# An antibody Fv against a Roseomonas cytosolic protein

The target was a cytosolic protein from Roseomonas: MTEDTVAKTETLVRHLREQEHHAEADRLQAAVKEKQGGNAFLEGLRDVCQTVLTALEAIDPKTELLAEELRLEIDRRLGHNPAPPPTEKA

The starting Fv, numbered sequentially along each chain, was: VH: QITLKESGPTLVKPTQTLTLTCTFSGFSIDDDAAGASWIRQPPGKALEWLASIFPLDVKHYNPSLKSRLTVTKDTSKNQVVLTMTNMDPVDTATYYCARTDGLYFAYWGQGTLVTVSS VL: DIQMTQSPSSLSTSVGDRVTITCRASQDVDDYLAWYQQKPGKAPKLLIYDASKLQSGVASRFSGSGSGTDFTFTISSLQPEDVATYFCQQLEYYPFTFGQGTKLEIK

This is the structural model for those sequences.
């Protein structure tokens, strides 16, 4: 992972904890702590970002934007270009 | 040069459905995290945010209007579409589309006045 | 929903004067606050973001300050082209909400 990706991920962890989303914060923090940068690692980060974007309630706009930025950056690195599933948020 | 343009009807009868299209030039609506948004302004009144859609198809609606609003995008045409059902004279307003830079509405279309009357 | 209340609702002053407009949020919105200028028949123009940061291409006579619930927008020396309505907006919580506006005129 790059320095920018690690910094954004750490910021997202702080925001999620402030908003009481500890399980998601723990998953991101574990990924950052490993710092391996492999594709399985990036897939794990992407999945948490997807959960933030599609399933979490009571997320502020700044946190959601950061998750989207991370997901798009990770998708580019993995070579993913699939259409995302429809979101259910209001 | 980034530009936005609203298009659609200027006169709508009560109960009808309004469909507005925002066409973006100078960037692709899918190429960054920037959101596309709809905002309205009744004559002489405050701006009211209606809806936003983001490149990963994350959507947000003003809860007071959520049952009446649908926002979608057509990436092949670089367009965002707002649909608002069951129009009423109180919905008479200038409707704007906007693009965010970060969270903030940095780019606005010129707006289109939509009048709802019998 | 977060209510944004501006003061004053209208203001008439002279070219060269210092102009101050305030905005109060009904809840803490941290520094996620913007100021816009809107001239008649035109869309709003973003002037200030993050409560105090000047948007690119905006004249330096415009400034903003504050955090939490109380925010101030200042024009250091009013120019003729600054006649407009000015709005604040909070972006900490959905739905995004705007102040009712302050109409600025020149005597």
């Amino acid at each position: 992972m790059t320095e920018d990706t690690v910094a954004k991920t750490e910021t997202l962890v702080r925001h999620l904890r402030e908003q009481e989303h500890h399980a998601e914060a723990d998953r991101l923090q574990a990924a950052v702590k490993e710092k391996q940068g492999g594709n399985a690692f990036l897939e794990g980060l992407r999945d948490v970002c997807q959960t933030v974007l599609t399933a979490l309630e009571a997320i502020d706009p700044k946190t959601e934007l950061l998750a989207e930025e991370l997901r798009l950056e990770i998708d580019r690195r993995l070579g993913h270009n699939p259409a995302p599933p429809p979101t259910e948020k209001a | 040069q980034i530009t936005l343009k609203e298009s659609g009807p200027t006169l709508v009868k009560p109960t009808q459905t309004l469909t507005l299209t925002c066409t973006f030039s100078g960037f692709s609506i899918d190429d960054d995290a920037a959101g596309a948004s709809w905002i309205r302004q009744p004559p002489g009144k405050a701006l009211e945010w209606l809806a936003s859609i983001f490149p990963l198809d994350v959507k947000h609606y003003n809860p007071s209007l959520k049952s009446r609003l649908t926002v979608t995008k057509d990436t092949s045409k670089n367009q965002v579409v707002l649909t608002m059902t069951n129009m009423d004279p109180v919905d008479t307003a200038t409707y704007y589309c906007a693009r965010t830079d970060g969270l903030y509405f940095a780019y606005w279309g010129q707006g289109t006045l939509v009048t709802v009357s019998s | 929903d977060i209510q944004m209340t501006q003061s004053p609702s209208s203001l008439s002053t002279s070219v060269g004067d210092r102009v101050t407009i305030t905005c109060r949020a009904s809840q803490d919105v941290d520094d996620y606050l913007a100021w816009y200028q809107q001239k008649p028949g035109k869309a709003p123009k973003l002037l200030i973001y993050d409560a105090s940061k000047l948007q690119s291409g905006v004249a330096s006579r415009f400034s903003g300050s504050g955090s939490g619930t109380d925010f101030t927008f200042t024009i250091s020396s009013l120019q003729p082209e600054d006649v407009a309505t000015y709005f604040c907006q909070q972006l900490e919580y959905y739905p995004f909400t705007f102040g009712q506006g302050t109409k600025l005129e020149i005597k």

All structures and shifts in binding described here were computed, not measured.

## The VH loops and their VL neighbours

Round 1 set VH Pro55Lys and VH Asp57Tyr against the starting design, and the two designs were predicted to bind alike. Both original residues had only grazed the target. The lysine made a backbone hydrogen bond to target Glu68 and lay against Leu72, while the tyrosine met target Pro85. These added contacts brought no evident advantage, and the start remained the incumbent.

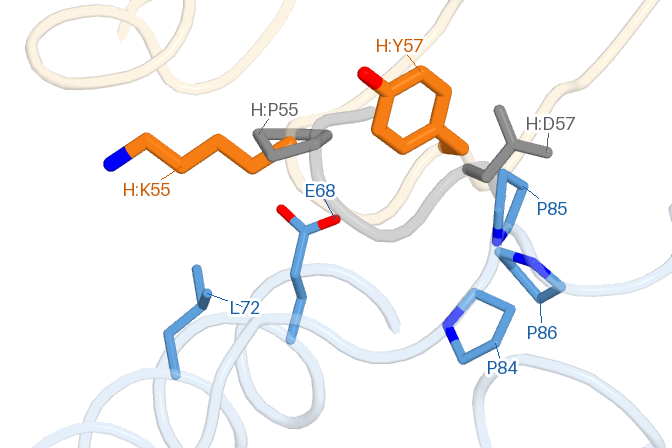
VH Pro55Lys and Asp57Tyr near target Glu68, Leu72 and Pro85, with old side chains gray, new ones orange and target residues blue. Here and below, any dashes link polar atoms that lie close in one sampled model; the discussion ignores those that don't recur across predictions.

With VH Leu56Val and VL Tyr32Gly, the Fv was expected to bind worse. The leucine had rested on target Glu68, Arg71 and Leu72, and the tyrosine on target Lys62. Smaller side chains may have sacrificed that packing, but the variant could not be placed reliably and was dropped.

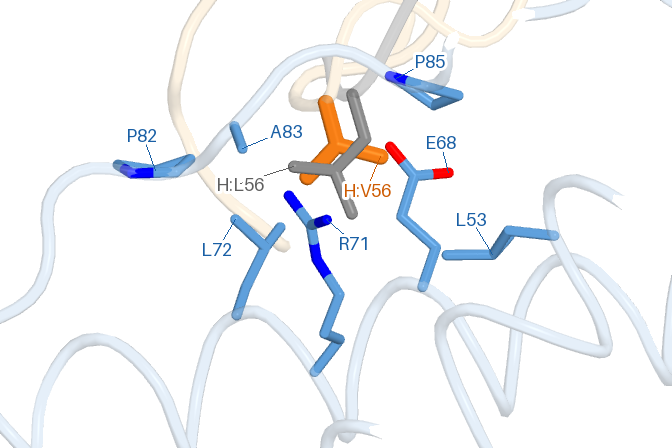
VH Leu56Val with target Glu68, Arg71 and Leu72.

VH Ala33Val with VH Val58Ile registered as indistinguishable from the incumbent in predicted affinity. The new valine touched target Leu72 instead of Glu68 and Glu69, while isoleucine preserved the hydrophobic contact with target Leu53. Slightly more bulk seemed tolerable in this combination, which was not kept.

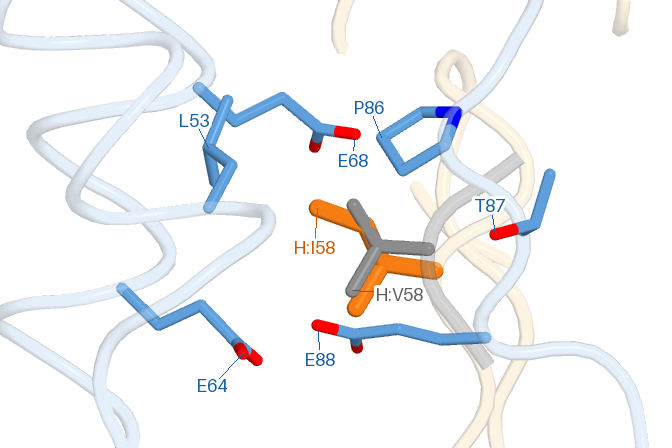
VH Val58Ile with target Leu53, Glu64 and Glu68.

In the variant carrying VH Asp32Gly and VH His60Asn, the modelled hold on the target was about unchanged. The aspartate had been marginal to the interface, as was the glycine. Asparagine retained histidine's hydrogen bond to target Glu64, though not its packing. The incumbent stayed.

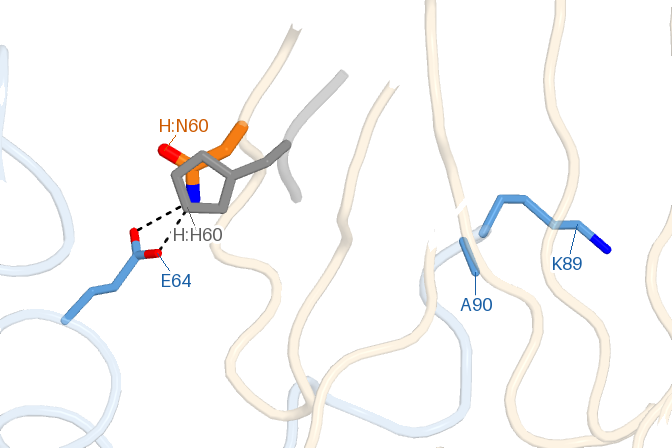
VH His60Asn with target Glu64, Lys89 and Ala90.

## CDR-L3 and CDR-H1

Compared with the incumbent, VL Tyr93Ser was predicted to bind tighter, and it was carried forward. Tyrosine and serine alike only brushed target Pro61, so the contacts did not explain the gain.

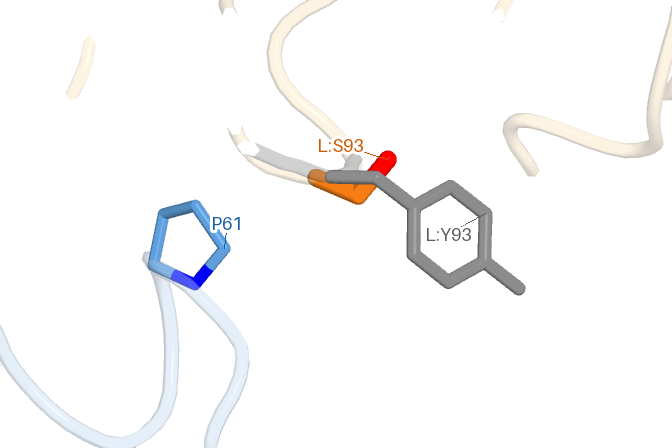
VL Tyr93Ser with target Pro61.

The round 6 variant, VH Ile29Leu with VH Asp32Gly, was expected to bind about as well as the new incumbent. VH position 29 made no lasting target contact in either form, and VH position 32 still only skimmed target Leu72. Neither change was retained.

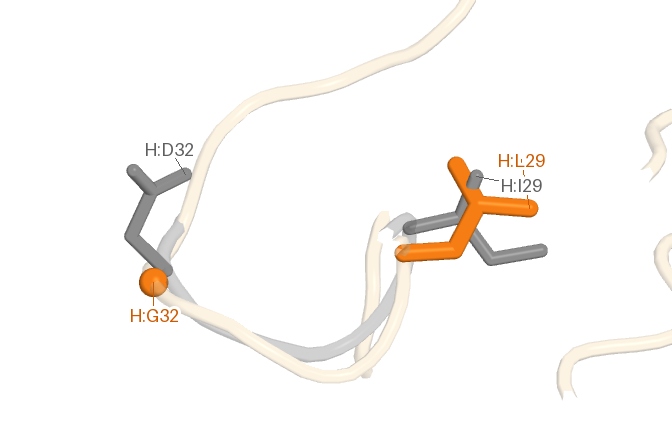
VH Ile29Leu and Asp32Gly, with the old binder overlaid on the new pose and no target residue near enough to draw.

## Around target Glu64, Glu68 and Lys62

VH Phe54Leu with VH His60Asn came out level with the incumbent in computed binding. Phenylalanine had leaned on target Glu68, whereas leucine reached Glu64 too. Asparagine again kept only the hydrogen bond to target Glu64, which gained another from VL Tyr94. The pair was set aside.

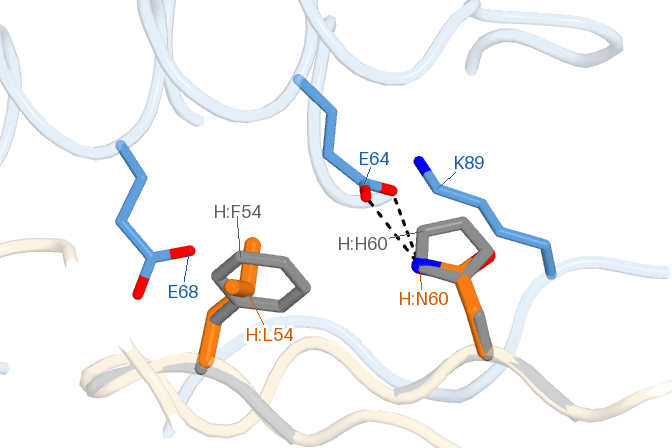
VH Phe54Leu and His60Asn with target Glu64 and Glu68, the old binder overlaid on the new pose.

With VH Phe54Leu alone, the predicted hold was likewise unchanged, and the incumbent stood. Leucine again spanned target Glu64 and Glu68, and the VL Tyr94 hydrogen bond reappeared. An aromatic ring was apparently unnecessary for covering the methylene groups of a glutamate.

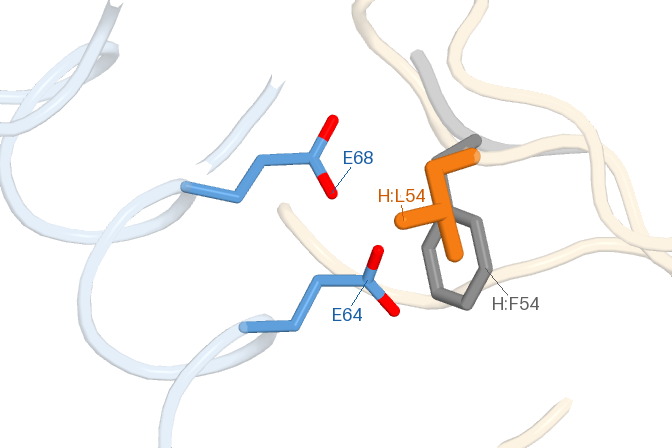
VH Phe54Leu with target Glu64 and Glu68, the old binder overlaid on the new pose.

Round 9 compared VH Leu56Asn plus VL Leu91Ile with the incumbent, and predicted binding was weaker. In a shifted pose, asparagine hydrogen-bonded to target Gln50 and kept the backbone bond to Glu68, but lost leucine's packing on Glu68 and Leu72. Target Lys62 gained contact with the isoleucine and a salt bridge to VL Asp50. Lost nonpolar packing may have outweighed these additions, and the pair was discarded.

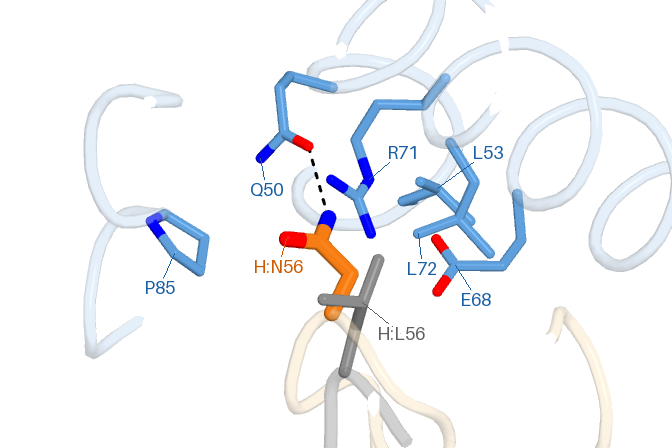
VH Leu56Asn with target Gln50, Leu53, Glu68, Arg71 and Leu72.

With VH Asp32Lys and VL Tyr32Glu, the Fv was expected to bind better, and both changes entered the incumbent. The lysine, like the aspartate, only grazed target Leu72. The glutamate touched target Lys62 more lightly than tyrosine had, while VH Phe54 gained packing on target Leu65. Charge offered a plausible explanation: the VH loop became more positive near an acidic helix, and the VL loop more negative near a lysine. Neither change was tested alone.

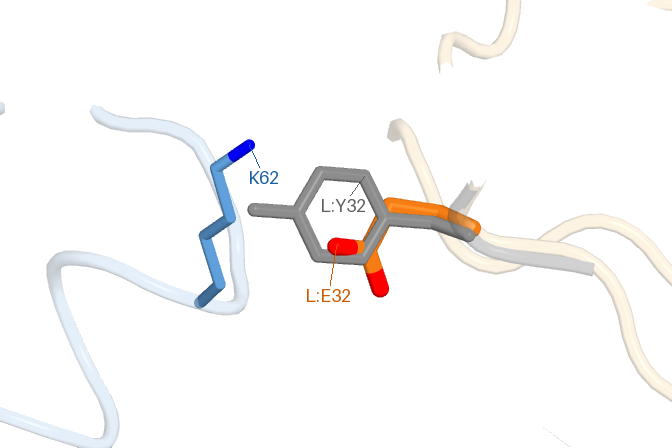
VL Tyr32Glu with target Lys62, the old binder overlaid on the new pose.

VH Ala33Leu with VH Leu56His registered as far looser than the incumbent in the prediction and was rejected. The new leucine kept alanine's contact with target Glu69 but not Glu68. Histidine hydrogen-bonded to target Glu68 yet gave up Arg71 and Leu72, and VH Phe54 also lost its packing on target Glu68. The larger side chains probably fitted this helix poorly, though their effects could not be separated.

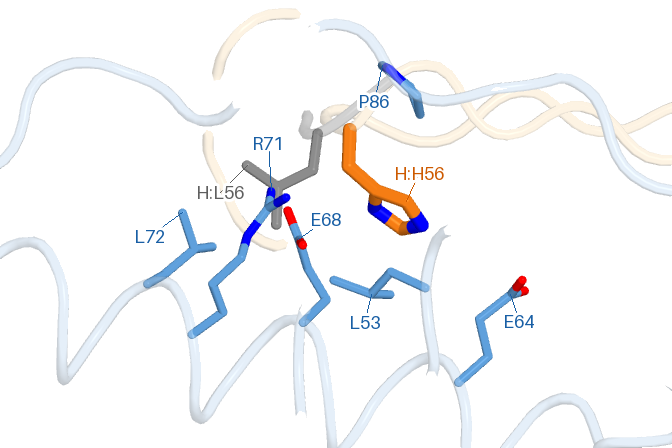
VH Leu56His with target Glu68, Arg71 and Leu72.

## CDR-H1 and CDR-L1

In the VH Asp31Phe variant, the computed hold stayed about the same. Aspartate had lacked a steady target partner, and the ring merely brushed target Pro82, presumably burying little surface. The change was not kept.

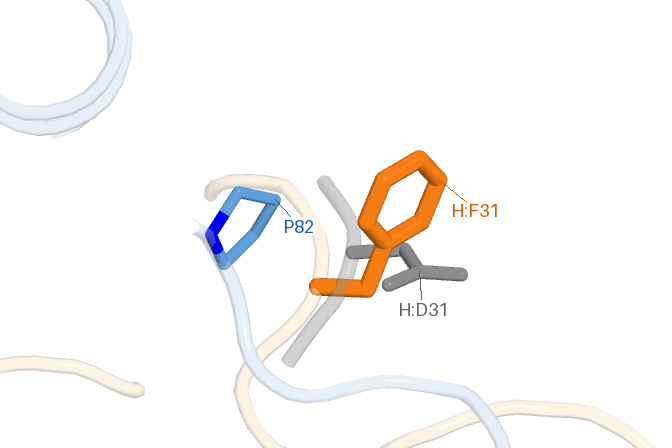
VH Asp31Phe with target Pro82.

Set against the incumbent, VH Asp31Ser with VL Glu32Asp was predicted to bind equally and was not adopted. The serine found no stable target contact. The VL aspartate packed against target Lys62 and formed a salt bridge where glutamate had made only glancing contact, so either acid seemed to serve.

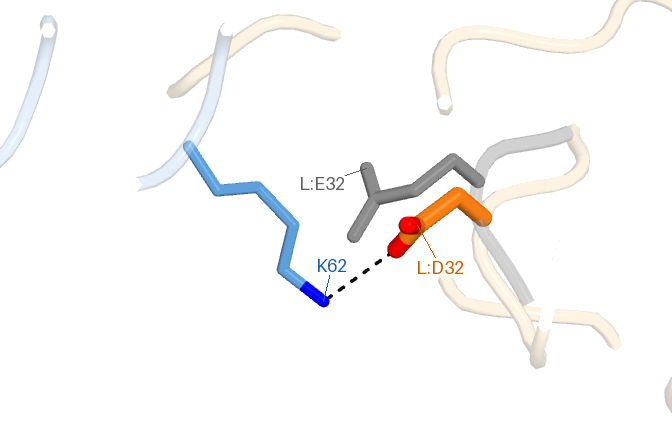
VL Glu32Asp with target Lys62.

## Around target Pro61, Glu64 and Leu65

The round 14 variant, VH Leu103Ile with VL Leu91Ala, was expected to bind worse and was dropped. Isoleucine kept target Pro61 and Lys62 but lost Leu65, and VH Ala33 lost target Glu68. VL position 91 still only skimmed target Pro61. Branching nearer the backbone may have spoiled the VH fit, although the smaller VL residue could also have mattered.

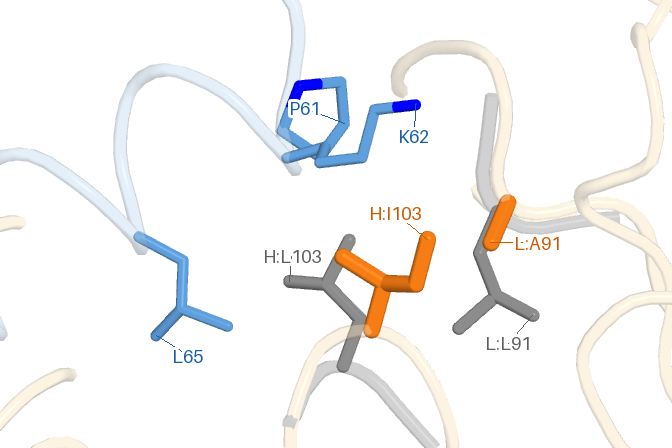
VH Leu103Ile and VL Leu91Ala with target Pro61, Lys62 and Leu65.

VH Asp30Val with VH Gly102Val came out looser in the prediction, leaving the incumbent in place. VH Val30 grazed target Leu72, and VH Val102 pressed on target Leu65, which glycine had scarcely reached. The added contact did not account for the loss, but the loop may have needed glycine's backbone freedom.

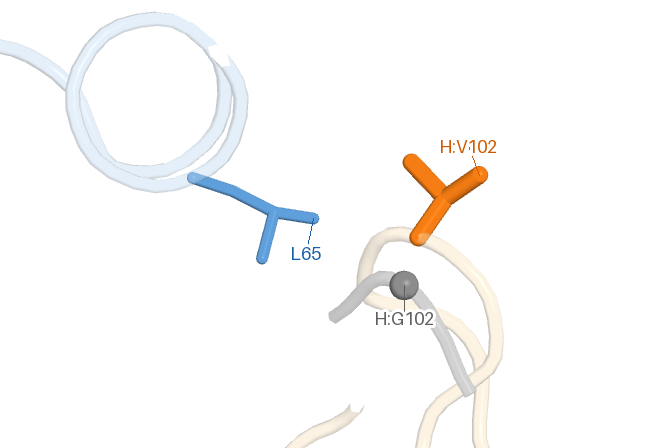
VH Gly102Val with target Leu65.

With VH His60Asn alone, the modelled hold was weaker, so histidine stayed. Target Glu64 kept its hydrogen bond and gained one from VL Tyr94, but lost the ring's packing, and VH Phe54 parted from target Leu65. Since earlier pairs containing this change had been neutral, its cost seemed to depend on the surrounding residues.

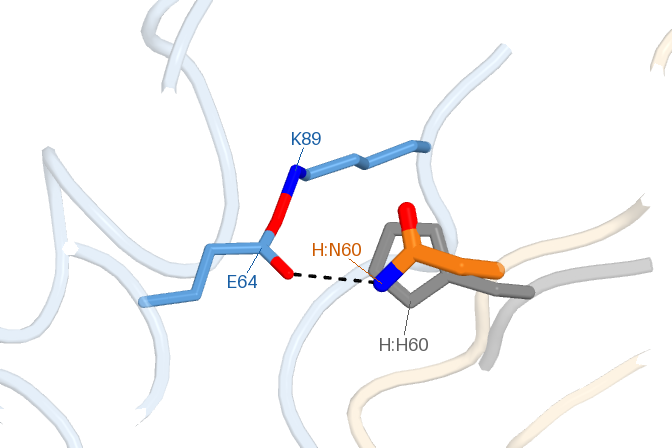
VH His60Asn with target Glu64 and Lys89.

Round 17 matched VH Ala33Val plus VL Glu32Tyr against the incumbent, and predicted binding fell. Valine added target Leu65 and Leu72 to alanine's contacts, and tyrosine lay against target Lys62 again. Losing the negative charge near that lysine may have outweighed the extra packing, though the valine could have contributed. Neither was kept.

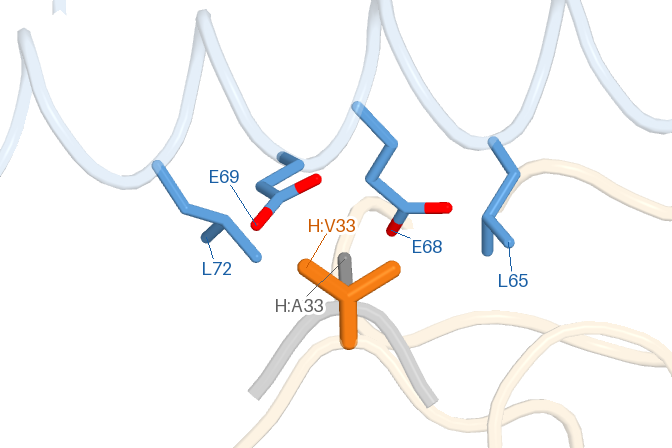
VH Ala33Val with target Leu65, Glu68, Glu69 and Leu72.

With VH Gly35Phe and VH Phe54Leu, the Fv was expected to bind better and became the incumbent. Where glycine had made no steady contact, phenylalanine covered the nonpolar target residues Pro61 and Leu65. VH Leu54 kept target Glu68 but released Leu65, which VH Ala33 now touched, and VH Asp31 gained a backbone hydrogen bond to target Arg76. The earlier neutrality of VH Phe54Leu pointed toward the new ring, but the changes may have cooperated.

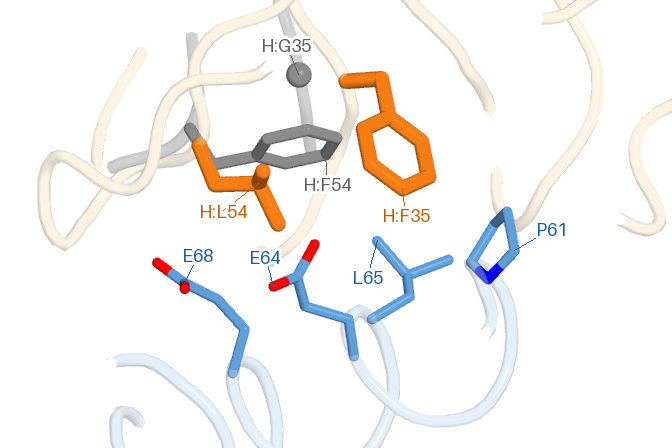
VH Gly35Phe and Phe54Leu with target Pro61, Glu64, Leu65 and Glu68.

## The whole interface

The best design combined VH Asp32Lys, Gly35Phe and Phe54Leu with VL Tyr32Glu and Tyr93Ser: VH: QITLKESGPTLVKPTQTLTLTCTFSGFSIDDKAAFASWIRQPPGKALEWLASILPLDVKHYNPSLKSRLTVTKDTSKNQVVLTMTNMDPVDTATYYCARTDGLYFAYWGQGTLVTVSS VL: DIQMTQSPSSLSTSVGDRVTITCRASQDVDDELAWYQQKPGKAPKLLIYDASKLQSGVASRFSGSGSGTDFTFTISSLQPEDVATYFCQQLESYPFTFGQGTKLEIK

It was predicted to bind far better than the start, with moderate confidence in the modelled interface.

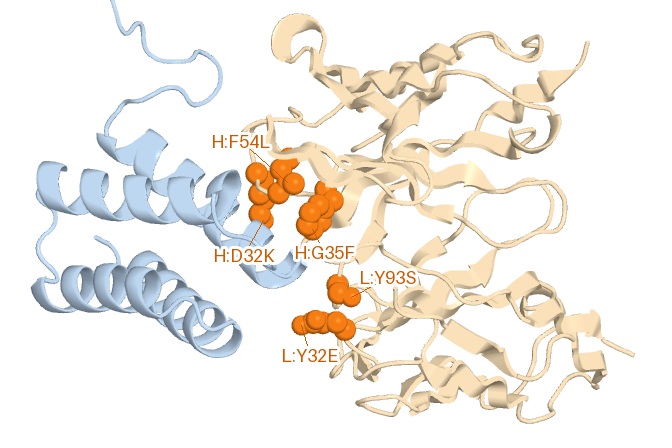
The final complex, with the target pale blue, the binder pale orange and side chains that differ from the start as orange spheres.

The predictions favored nonpolar cover for target Pro61, supplied by VH Phe35, VH Leu103, VL Tyr94 and VL Phe96, with VH Phe35 also reaching target Leu65. Further along the helix, they favored small VH Ala33 against target Leu65, Glu68 and Glu69, and VH Leu56 across target Glu68, Arg71 and Leu72. The preferred polar partners were VH His60 for target Glu64 and an acid at VL position 32 for target Lys62, which in the final model formed salt bridges with VL Glu32 and VL Glu92. Serine was preferred to tyrosine at VL position 93, for reasons the contacts left open.

The predictions disfavored every variant that replaced VH Leu56, and those with β-branched residues at VH position 102 or 103, although each carried a second change. Extra contacts alone were an unreliable guide to predicted affinity, which seemed to depend more on matching shape and charge.